Nanobody design against a CBS domain containing protein

The target is a CBS domain containing protein, and the binder is a nanobody (VHH). All structures and binding effects described here come from computation, not measurement.

Target sequence: MSRYQYVRDIMAKPVLTTTPDTALNVALGTMLQKRIHRLPVVDSSNPNKVVGIVTERNLRLAADSPFLEESAQEVLEHLAKHKVGEIMRSSVTTVTEDASIVEAAKMMRVSNVGGVPVLDKQGQLVGIITRTDMIDHLIRVLEPLDEGQRE

Starting nanobody: QVKLEESGGGLVQAGGSLRLSCAASERDFIPAFMAWFRQAPGAEREFVAVIKWLLGIAYYADSVKGRFTISRDNAKVTVYLQMNNLKREDTAVYFCAVRTGGRGAKGSGSYDYWGQGTQVTVSS

Folding the sequences together gives this model.
């Protein structure tokens, strides 16, 4: 039996966040610099309260032009004029830290999402669990079986 | 795989108004762009209006600026075209189109999914 049974056992923490008032270019910059693909959006006055989620895909879609070729500078200027609150998903799928890993995986599959914010019992943001965390867990579980076959 | 259902076409007198709607079949679908094109008999399909879905920013063909307004309802994945001060030259089949991503394309060839079209006829 694996000692990794709950979301808290494999989730990423601390979690990087953004706010509704953050400019889109700043949010994109954070994602690129930290090599992450989504940010929970927290209330500007309460950093423990999730109010949305924004993804790299949403930012790329917001940057795209329908039929005019824009320079990189023009794209950045457009992103700088708009804020996370304008494009974030306000109906956020979440899990609790004491949910099973299986429950979280099923939720991610059914909701077709690559990551979900993790809340404590008080509803406060404590982490994020992603598709990558699920894959890493799978490797952790299966790798010992493969090691018995080396050499 | 996305189906588009247009509605709201019909016959209207010059100077009148119509409102077209186009709903996508998938509620969790987030397009890059939704657009309206039109095609008069014997003519090529031409661009009318497009909306950047996430930001709601609209672009228009010169021939309809000031008279037509494109808008969307995120929850219903539905785009609208409010057509005011209609002219005889606005008579056409109007098509809804969706583009999932990309940039730099200007014509109908860059759109991934199309509706069946709805007829708009402007009488004098």
């Amino acid at each position: 039996m694996s000692r990794y049974q709950y979301v808290r056992d494999i989730m990423a923490k601390p979690v990087l966040t953004t706010t509704p008032d953050t400019a889109l270019n700043v949010a994109l910059g954070t994602m690129l610099q930290k090599r992450i693909h989504r940010l929970p959006v927290v209330d500007s006055s309460n950093p423990n309260k999730v109010v949305g989620i924004v993804t790299e895909r949403n930012l790329r879609l917001a940057a795209d032009s329908p039929f005019l070729e824009e320079s990189a500078q023009e794209v950045l200027e457009h992103l700088a004029k708009h804020k996370v609150g304008e494009i974030m998903r306000s109906s956020v799928t979440t899990v609790t830290e004491d949910a099973s890993i299986v429950e979280a995986a099923k939720m991610m599959r059914v909701s077709n999402v690559g990551g979900v914010p993790v809340l404590d019992k008080q509803g406060q943001l404590v982490g994020i669990i992603t598709r990558t965390d699920m894959i890493d867990h799978l490797i952790r579980v299966l790798e010992p079986l493969d090691e018995g076959q080396r050499e | 795989q996305v189906k588009l259902e247009e509605s709201g076409g019909g016959l209207v007198q010059a100077g009148g108004s119509l409102r077209l709607s186009c709903a996508a079949s998938e509620r969790d679908f987030i397009p890059a762009f939704m657009a309206w094109f039109r095609q008069a008999p014997g003519a090529e399909r031409e661009f009318v209006a497009v909306i950047k879905w996430l930001l709601g920013i609209a672009y228009y063909a010169d021939s309809v600026k000031g008279r037509f307004t494109i808008s969307r309802d995120n929850a219903k994945v539905t785009v609208y075209l409010q057509m005011n001060n209609l002219k005889r030259e606005d008579t056409a089949v109007y098509f809804c189109a969706v583009r999932t991503g990309g940039r730099g394309a200007k014509g109908s060839g860059s759109y991934d999914y199309w509706g069946q079209g709805t007829q708009v006829t402007v009488s004098s």

Numbering runs sequentially along each chain rather than following an antibody scheme. The target site combines helical residues, including R57, N58, L61, A62 and I87, with loop residues, including D64, S65, P66, F67 and H82. At the start, binder L54 and L55 rest against the helical part, while binder F33, F47, V50, Y59 and K106 meet the target's 64 to 67 stretch. Each round alters the parent sequence, meaning the best nanobody so far.

Round 1. Q: Characterise the binding outcome of F to K at position 33. A: Impaired binding is predicted. In CDR1, binder F33 lies against target D64, S65 and P66, whereas the lysine variant cannot be placed reliably. A positive charge might seem suited to D64, but it probably cannot replace the ring's broad packing surface. The change is dropped.

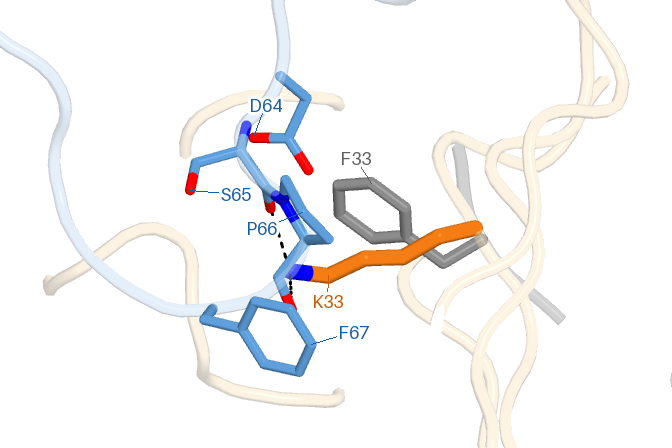
F to K at position 33, with the old side chain gray, the new one orange and target D64, S65, P66 and F67 blue. Each close-up shows one of several predicted models, with close polar atoms joined by dashes; the discussion ignores those that don't recur across predictions.

Round 2. Q: I only have budget for variants that improve binding. Does I to V at position 30, with L to Q at position 55, qualify? A: It doesn't; predicted binding goes down. Binder I30 hydrogen-bonds through its backbone to target R57, and binder L55 nestles against target A62, H82 and I87. The variant has no dependable pose. Polar glutamine is a plausible cause, though the changes are not separated, and neither is kept.

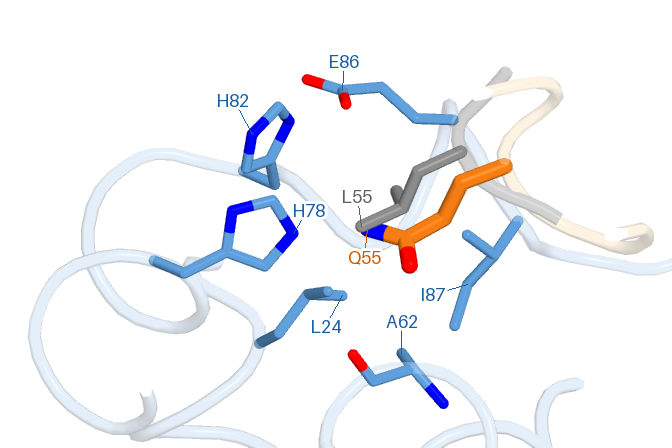
L to Q at position 55, shown with target A62, H78, H82 and I87.

Round 3. Q: Would Y to L at position 59, with G to A at position 104, be considered affinity-maturing? A: No, the pair is predicted to erode affinity. Binder Y59 leans on target P66 and F67, while binder G104 grazes target S65 and F67. The variant's placement is uncertain. Either losing the ring or crowding the glycine position could be responsible, and the parent sequence stands.

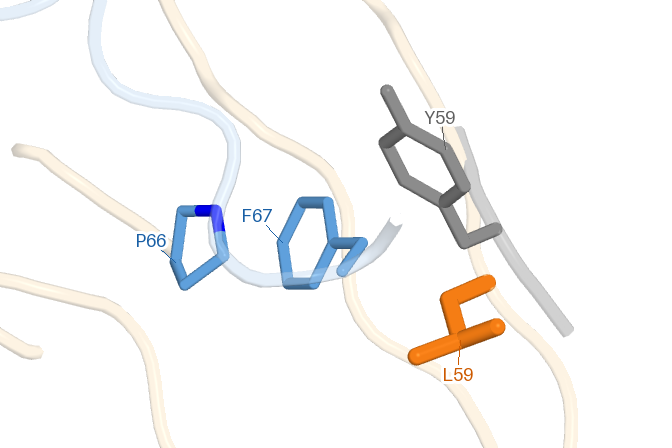
Y to L at position 59, beside target P66 and F67.

Round 4. Q: Explain what L to S at position 55 does to binding. A: It impairs predicted binding. Leucine covers target A62, H82 and I87, and with serine no convincing bound arrangement emerges. A short, polar side chain probably leaves this patch poorly filled. Leucine stays.

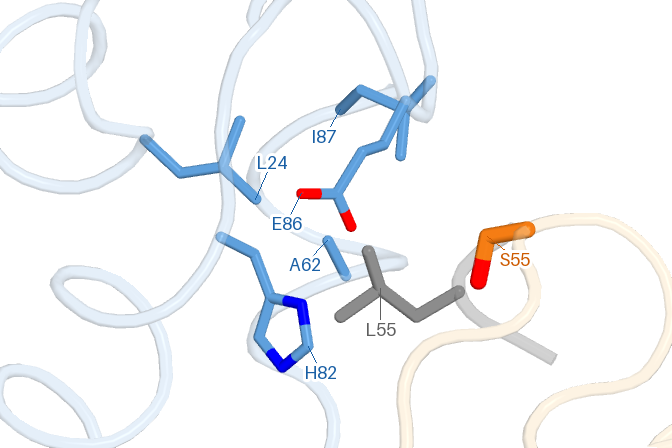
L to S at position 55, with target L24, A62, H82, E86 and I87.

Round 5. Q: Characterise the binding outcome of L to M at position 54. A: Improved binding is predicted. In CDR2, binder L54 contacts target N58, L61 and I87; methionine keeps these and also reaches A62. Its longer, flexible, still hydrophobic chain seems to follow the helical surface more closely. M54 joins the parent sequence.

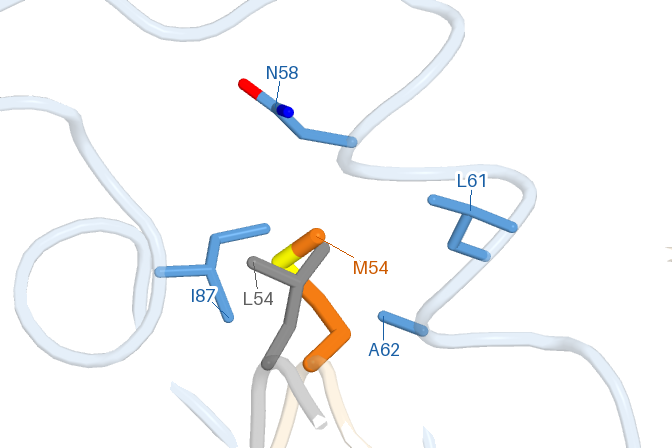
L to M at position 54, with target N58, L61, A62 and I87.

Round 6. Q: On a budget reserved for better binders, does S to D at position 110 qualify? A: It doesn't; predicted binding is about flat. Neither residue at this CDR3 position makes lasting contact with the target, so the new charge apparently has little to act on. Serine is retained.

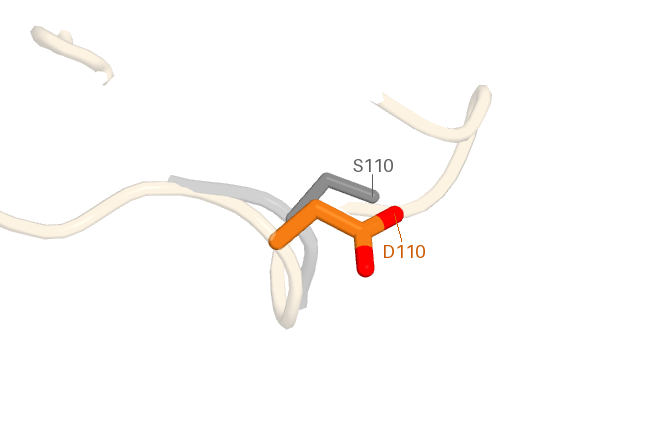
S to D at position 110, with no target residue near enough to draw.

Round 7. Q: Would Y to G at position 59, with T to I at position 100, count as affinity-maturing? A: No, predicted affinity erodes sharply. Glycine removes the ring that meets target P66 and F67, while binder T100 only brushes target R57 and L61 in the parent sequence. The variant cannot be positioned with confidence. The missing ring is the likelier cause, though isoleucine may contribute. Both changes are discarded.

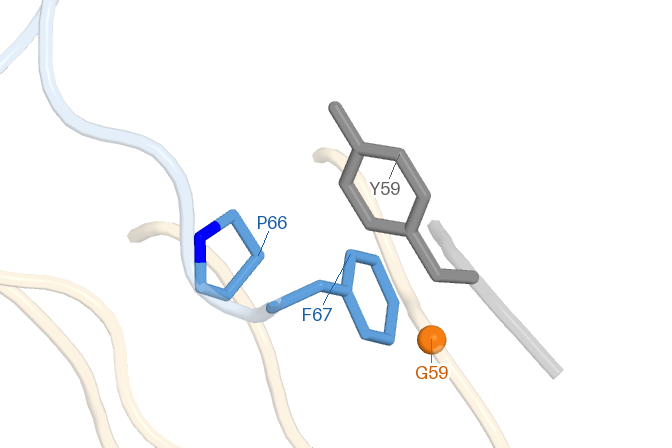
Y to G at position 59, beside target P66 and F67.

Round 8. Q: Explain what L to S at position 55, with G to K at position 101, does to binding. A: It severely impairs predicted binding. Binder L55 contacts target A62, H82 and I87, and binder G101 skims target D64; the variant's contacts are unresolved. The fall exceeds that for serine alone in round 4, hinting that lysine adds a penalty, although the parent sequence now differs. Neither change is kept.

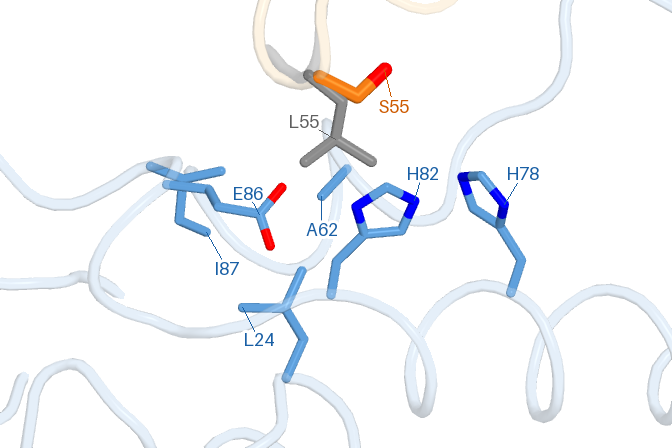
L to S at position 55, overlaid on the earlier design's pose near target A62, H82 and I87.

Round 9. Q: Characterise the binding outcome of L to G at position 55 with R to K at position 103. A: Greatly impaired binding is predicted. Glycine strips away the side chain facing target A62, H82 and I87, and lysine replaces an arginine that hydrogen-bonds to the backbone of target E70. No trustworthy pose results, and either substitution could matter. The parent sequence stands.

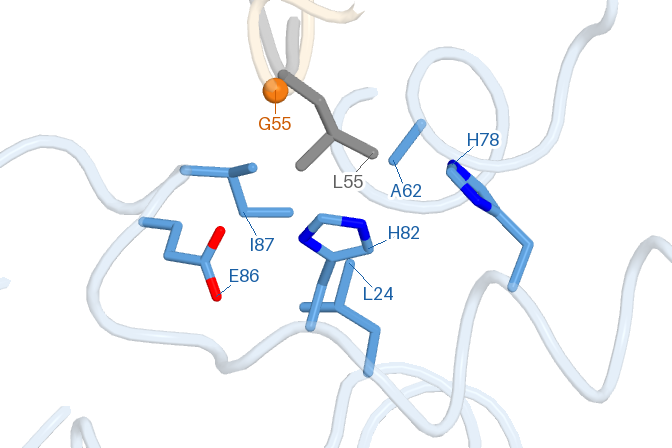
L to G at position 55, overlaid on the earlier design's pose near target A62, H82 and I87.

Round 10. Q: I can only pay for improvements. Does P to E at position 31 qualify? A: It doesn't; predicted binding goes down. Binder P31 in CDR1 hardly meets target L61, whereas glutamate lies against it and forms a salt bridge with target R57. Binder K52 also gains contacts with target L61 and D64, but binder I30 loses its backbone hydrogen bond to R57. That loss, or the loss of proline's rigidity, may outweigh the gains. Proline stays.

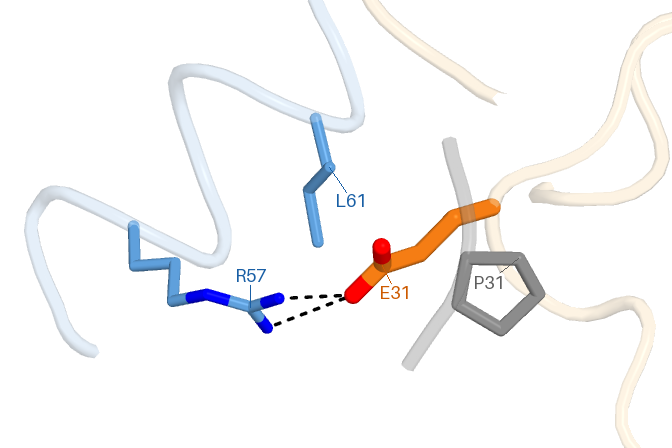
P to E at position 31, with target R57 and L61.

Round 11. Q: Would V to M at position 50 be considered an affinity-maturing change? A: No, predicted affinity stays roughly flat. Valine at this CDR2 position already touches target P66, and methionine does the same, so the extra length appears to add little here. The change is not adopted.

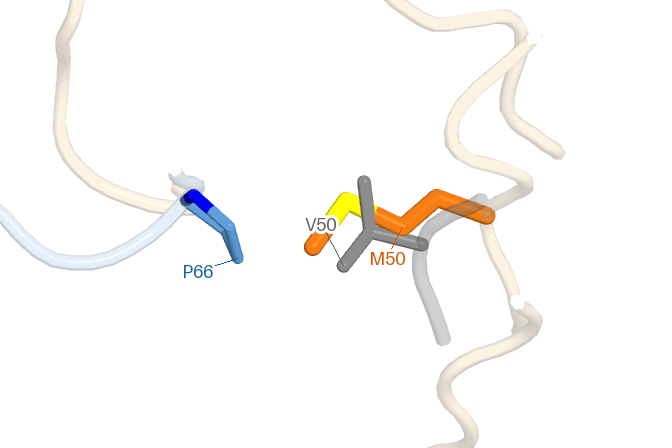
V to M at position 50, beside target P66.

Round 12. Q: Explain what Y to M at position 59 does to binding. A: It impairs predicted binding. Tyrosine rests on target P66 and F67, while the methionine variant finds no reliable placement. This isolated change, consistent with rounds 3 and 7, suggests that tyrosine's flat ring offers something a hydrophobic chain does not. Tyrosine remains.

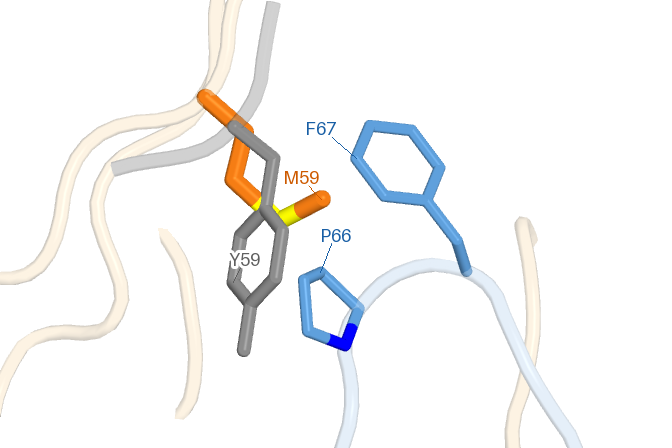
Y to M at position 59, beside target P66 and F67.

Round 13. Q: Characterise the binding outcome of K to F at position 106. A: Improved binding is predicted. In CDR3, lysine contacts target F67, but phenylalanine engages both P66 and F67, and binder A105 also settles against P66. Meanwhile, binder V50 loses touch with target P66, and binder Y59 with target F67. Aromatic rings pack well against proline and phenylalanine, which plausibly explains the net gain. F106 is carried forward.

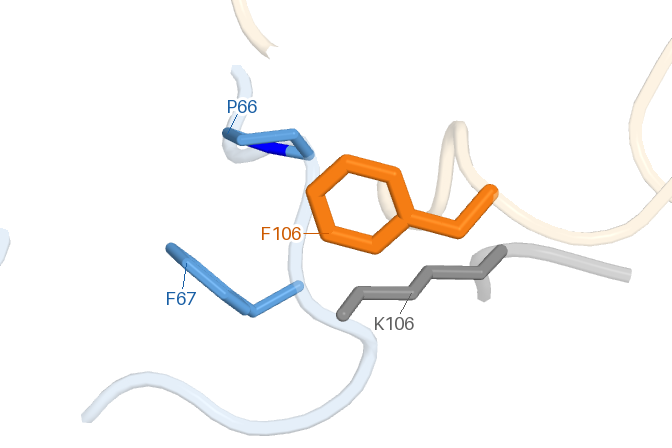
K to F at position 106, beside target P66 and F67.

Round 14. Q: With budget only for improved binding, does V to M at position 50, with R to K at position 99, qualify? A: It qualifies; predicted binding goes up. Binder V50 now lacks a steady contact, whereas methionine reaches target P66, and binder Y59 regains target F67. Neither residue at binder position 99 engages the target consistently. Methionine may fill a gap that was absent in round 11, but its effect cannot be separated from lysine's. Both enter the parent sequence.

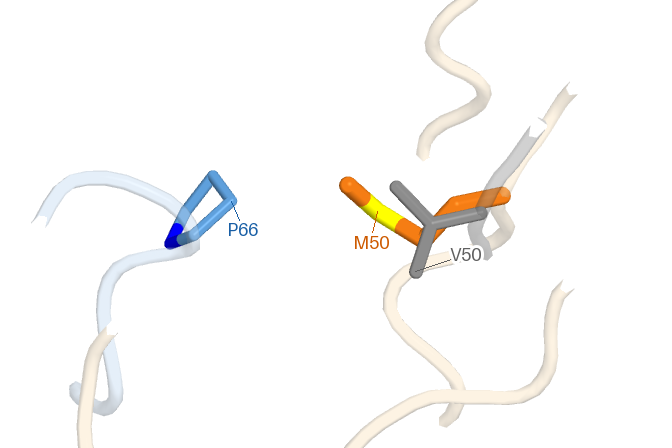
V to M at position 50, shown with target P66.

Round 15. Q: Would G to D at position 101 be considered an affinity-maturing change? A: No, predicted affinity stays about level. Glycine grazes target D64, while aspartate forms a salt bridge with target R57, and binder T100 gains a backbone hydrogen bond to that arginine. The cost of removing water from the charges may cancel the benefit. Glycine is retained.

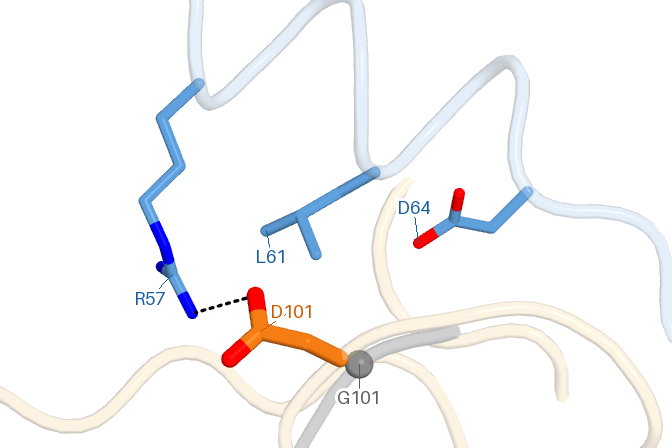
G to D at position 101, with target R57, L61 and D64.

Round 16. Q: Explain what L to K at position 55 does to binding. A: It strongly impairs predicted binding. Binder L55 now sits among target A62, H78, H82 and I87, and the lysine variant yields no credible pose. Burying a charge there is probably costly, in keeping with a preference for nonpolar bulk. The change is dropped.

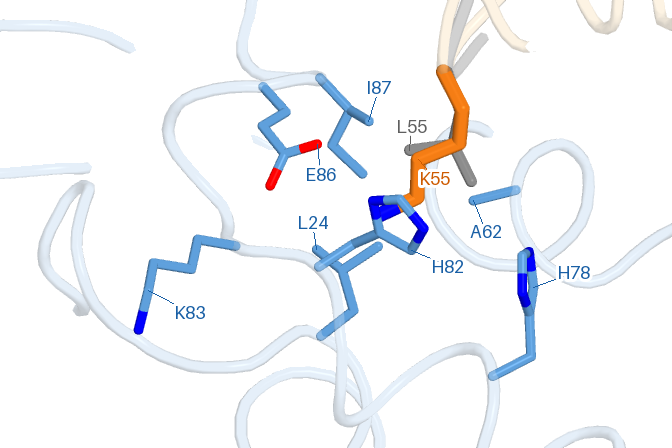
L to K at position 55, overlaid on the earlier design's pose near target A62, H78, H82 and I87.

Round 17. Q: Characterise the binding outcome of G to L at position 101 with F to Y at position 106. A: Greatly impaired binding is predicted. Where glycine skims target D64, leucine lightly brushes target R57, R60, L61 and D64. Tyrosine keeps phenylalanine's contacts with target P66 and F67, but binder Y59 loses F67. These modest shifts do not explain so large a fall, and neither change is isolated. Both are discarded.

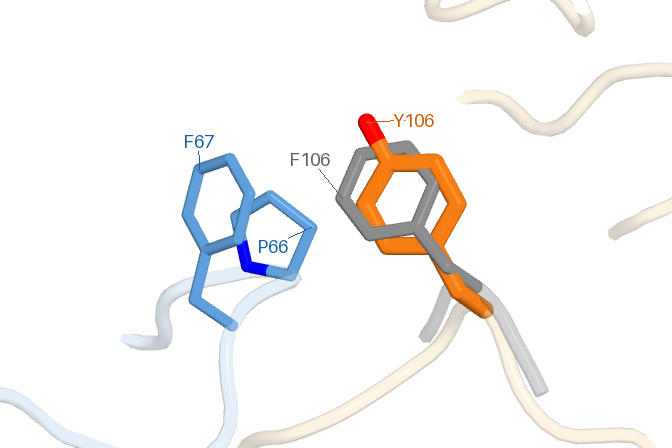
F to Y at position 106, beside target P66 and F67.

Round 18. Q: My budget covers only stronger binders. Does F to Y at position 33 qualify? A: It doesn't; predicted binding goes down. Phenylalanine lies against target D64 and P66. Tyrosine keeps P66 and trades packing against D64 for a hydrogen bond to its backbone, while binder Y59 loses target F67. Accommodating the hydroxyl may disturb the fit around the loop. Phenylalanine stays.

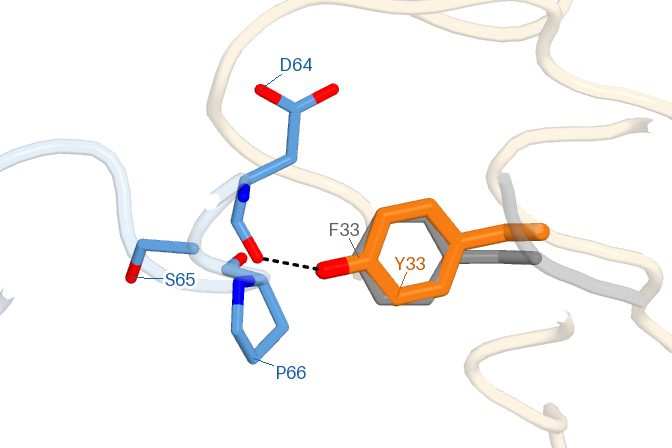
F to Y at position 33, with target D64, S65 and P66.

The best design overall comes from round 14 and is predicted to bind far better than the start, with a confidently modelled interface. It carries V to M at position 50, L to M at position 54, R to K at position 99 and K to F at position 106.

Final nanobody: QVKLEESGGGLVQAGGSLRLSCAASERDFIPAFMAWFRQAPGAEREFVAMIKWMLGIAYYADSVKGRFTISRDNAKVTVYLQMNNLKREDTAVYFCAVKTGGRGAFGSGSYDYWGQGTQVTVSS

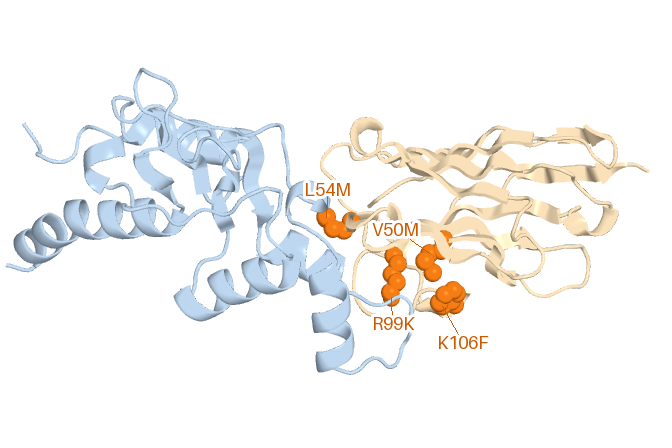
The final complex, with the target pale blue, the binder pale orange and side chains that differ from the start as orange spheres.

Around target P66 and F67, the predictions favor aromatic and nonpolar packing from binder F33, Y59 and F106, accompanied by M50, whose benefit appears only alongside K99 and F106. On the helical surface, they favor flexible, hydrophobic binder M54 against target N58, L61, A62 and I87, and binder L55 against target A62, H78, H82 and I87. Hydrogen bonds complete the modelled interface: binder K52 reaches the backbone of target A62 and D64, while the backbones of binder I30, G102, G104 and A105 meet target R57, D64, S65 and P66, respectively.

The predictions argue against small, polar or charged residues at binder position 55, removing the ring at 59, lysine or tyrosine at 33, and pairing L101 with Y106. New salt bridges to target R57 bring no predicted gain, so the favored route is closer nonpolar packing that preserves the existing hydrogen bonds.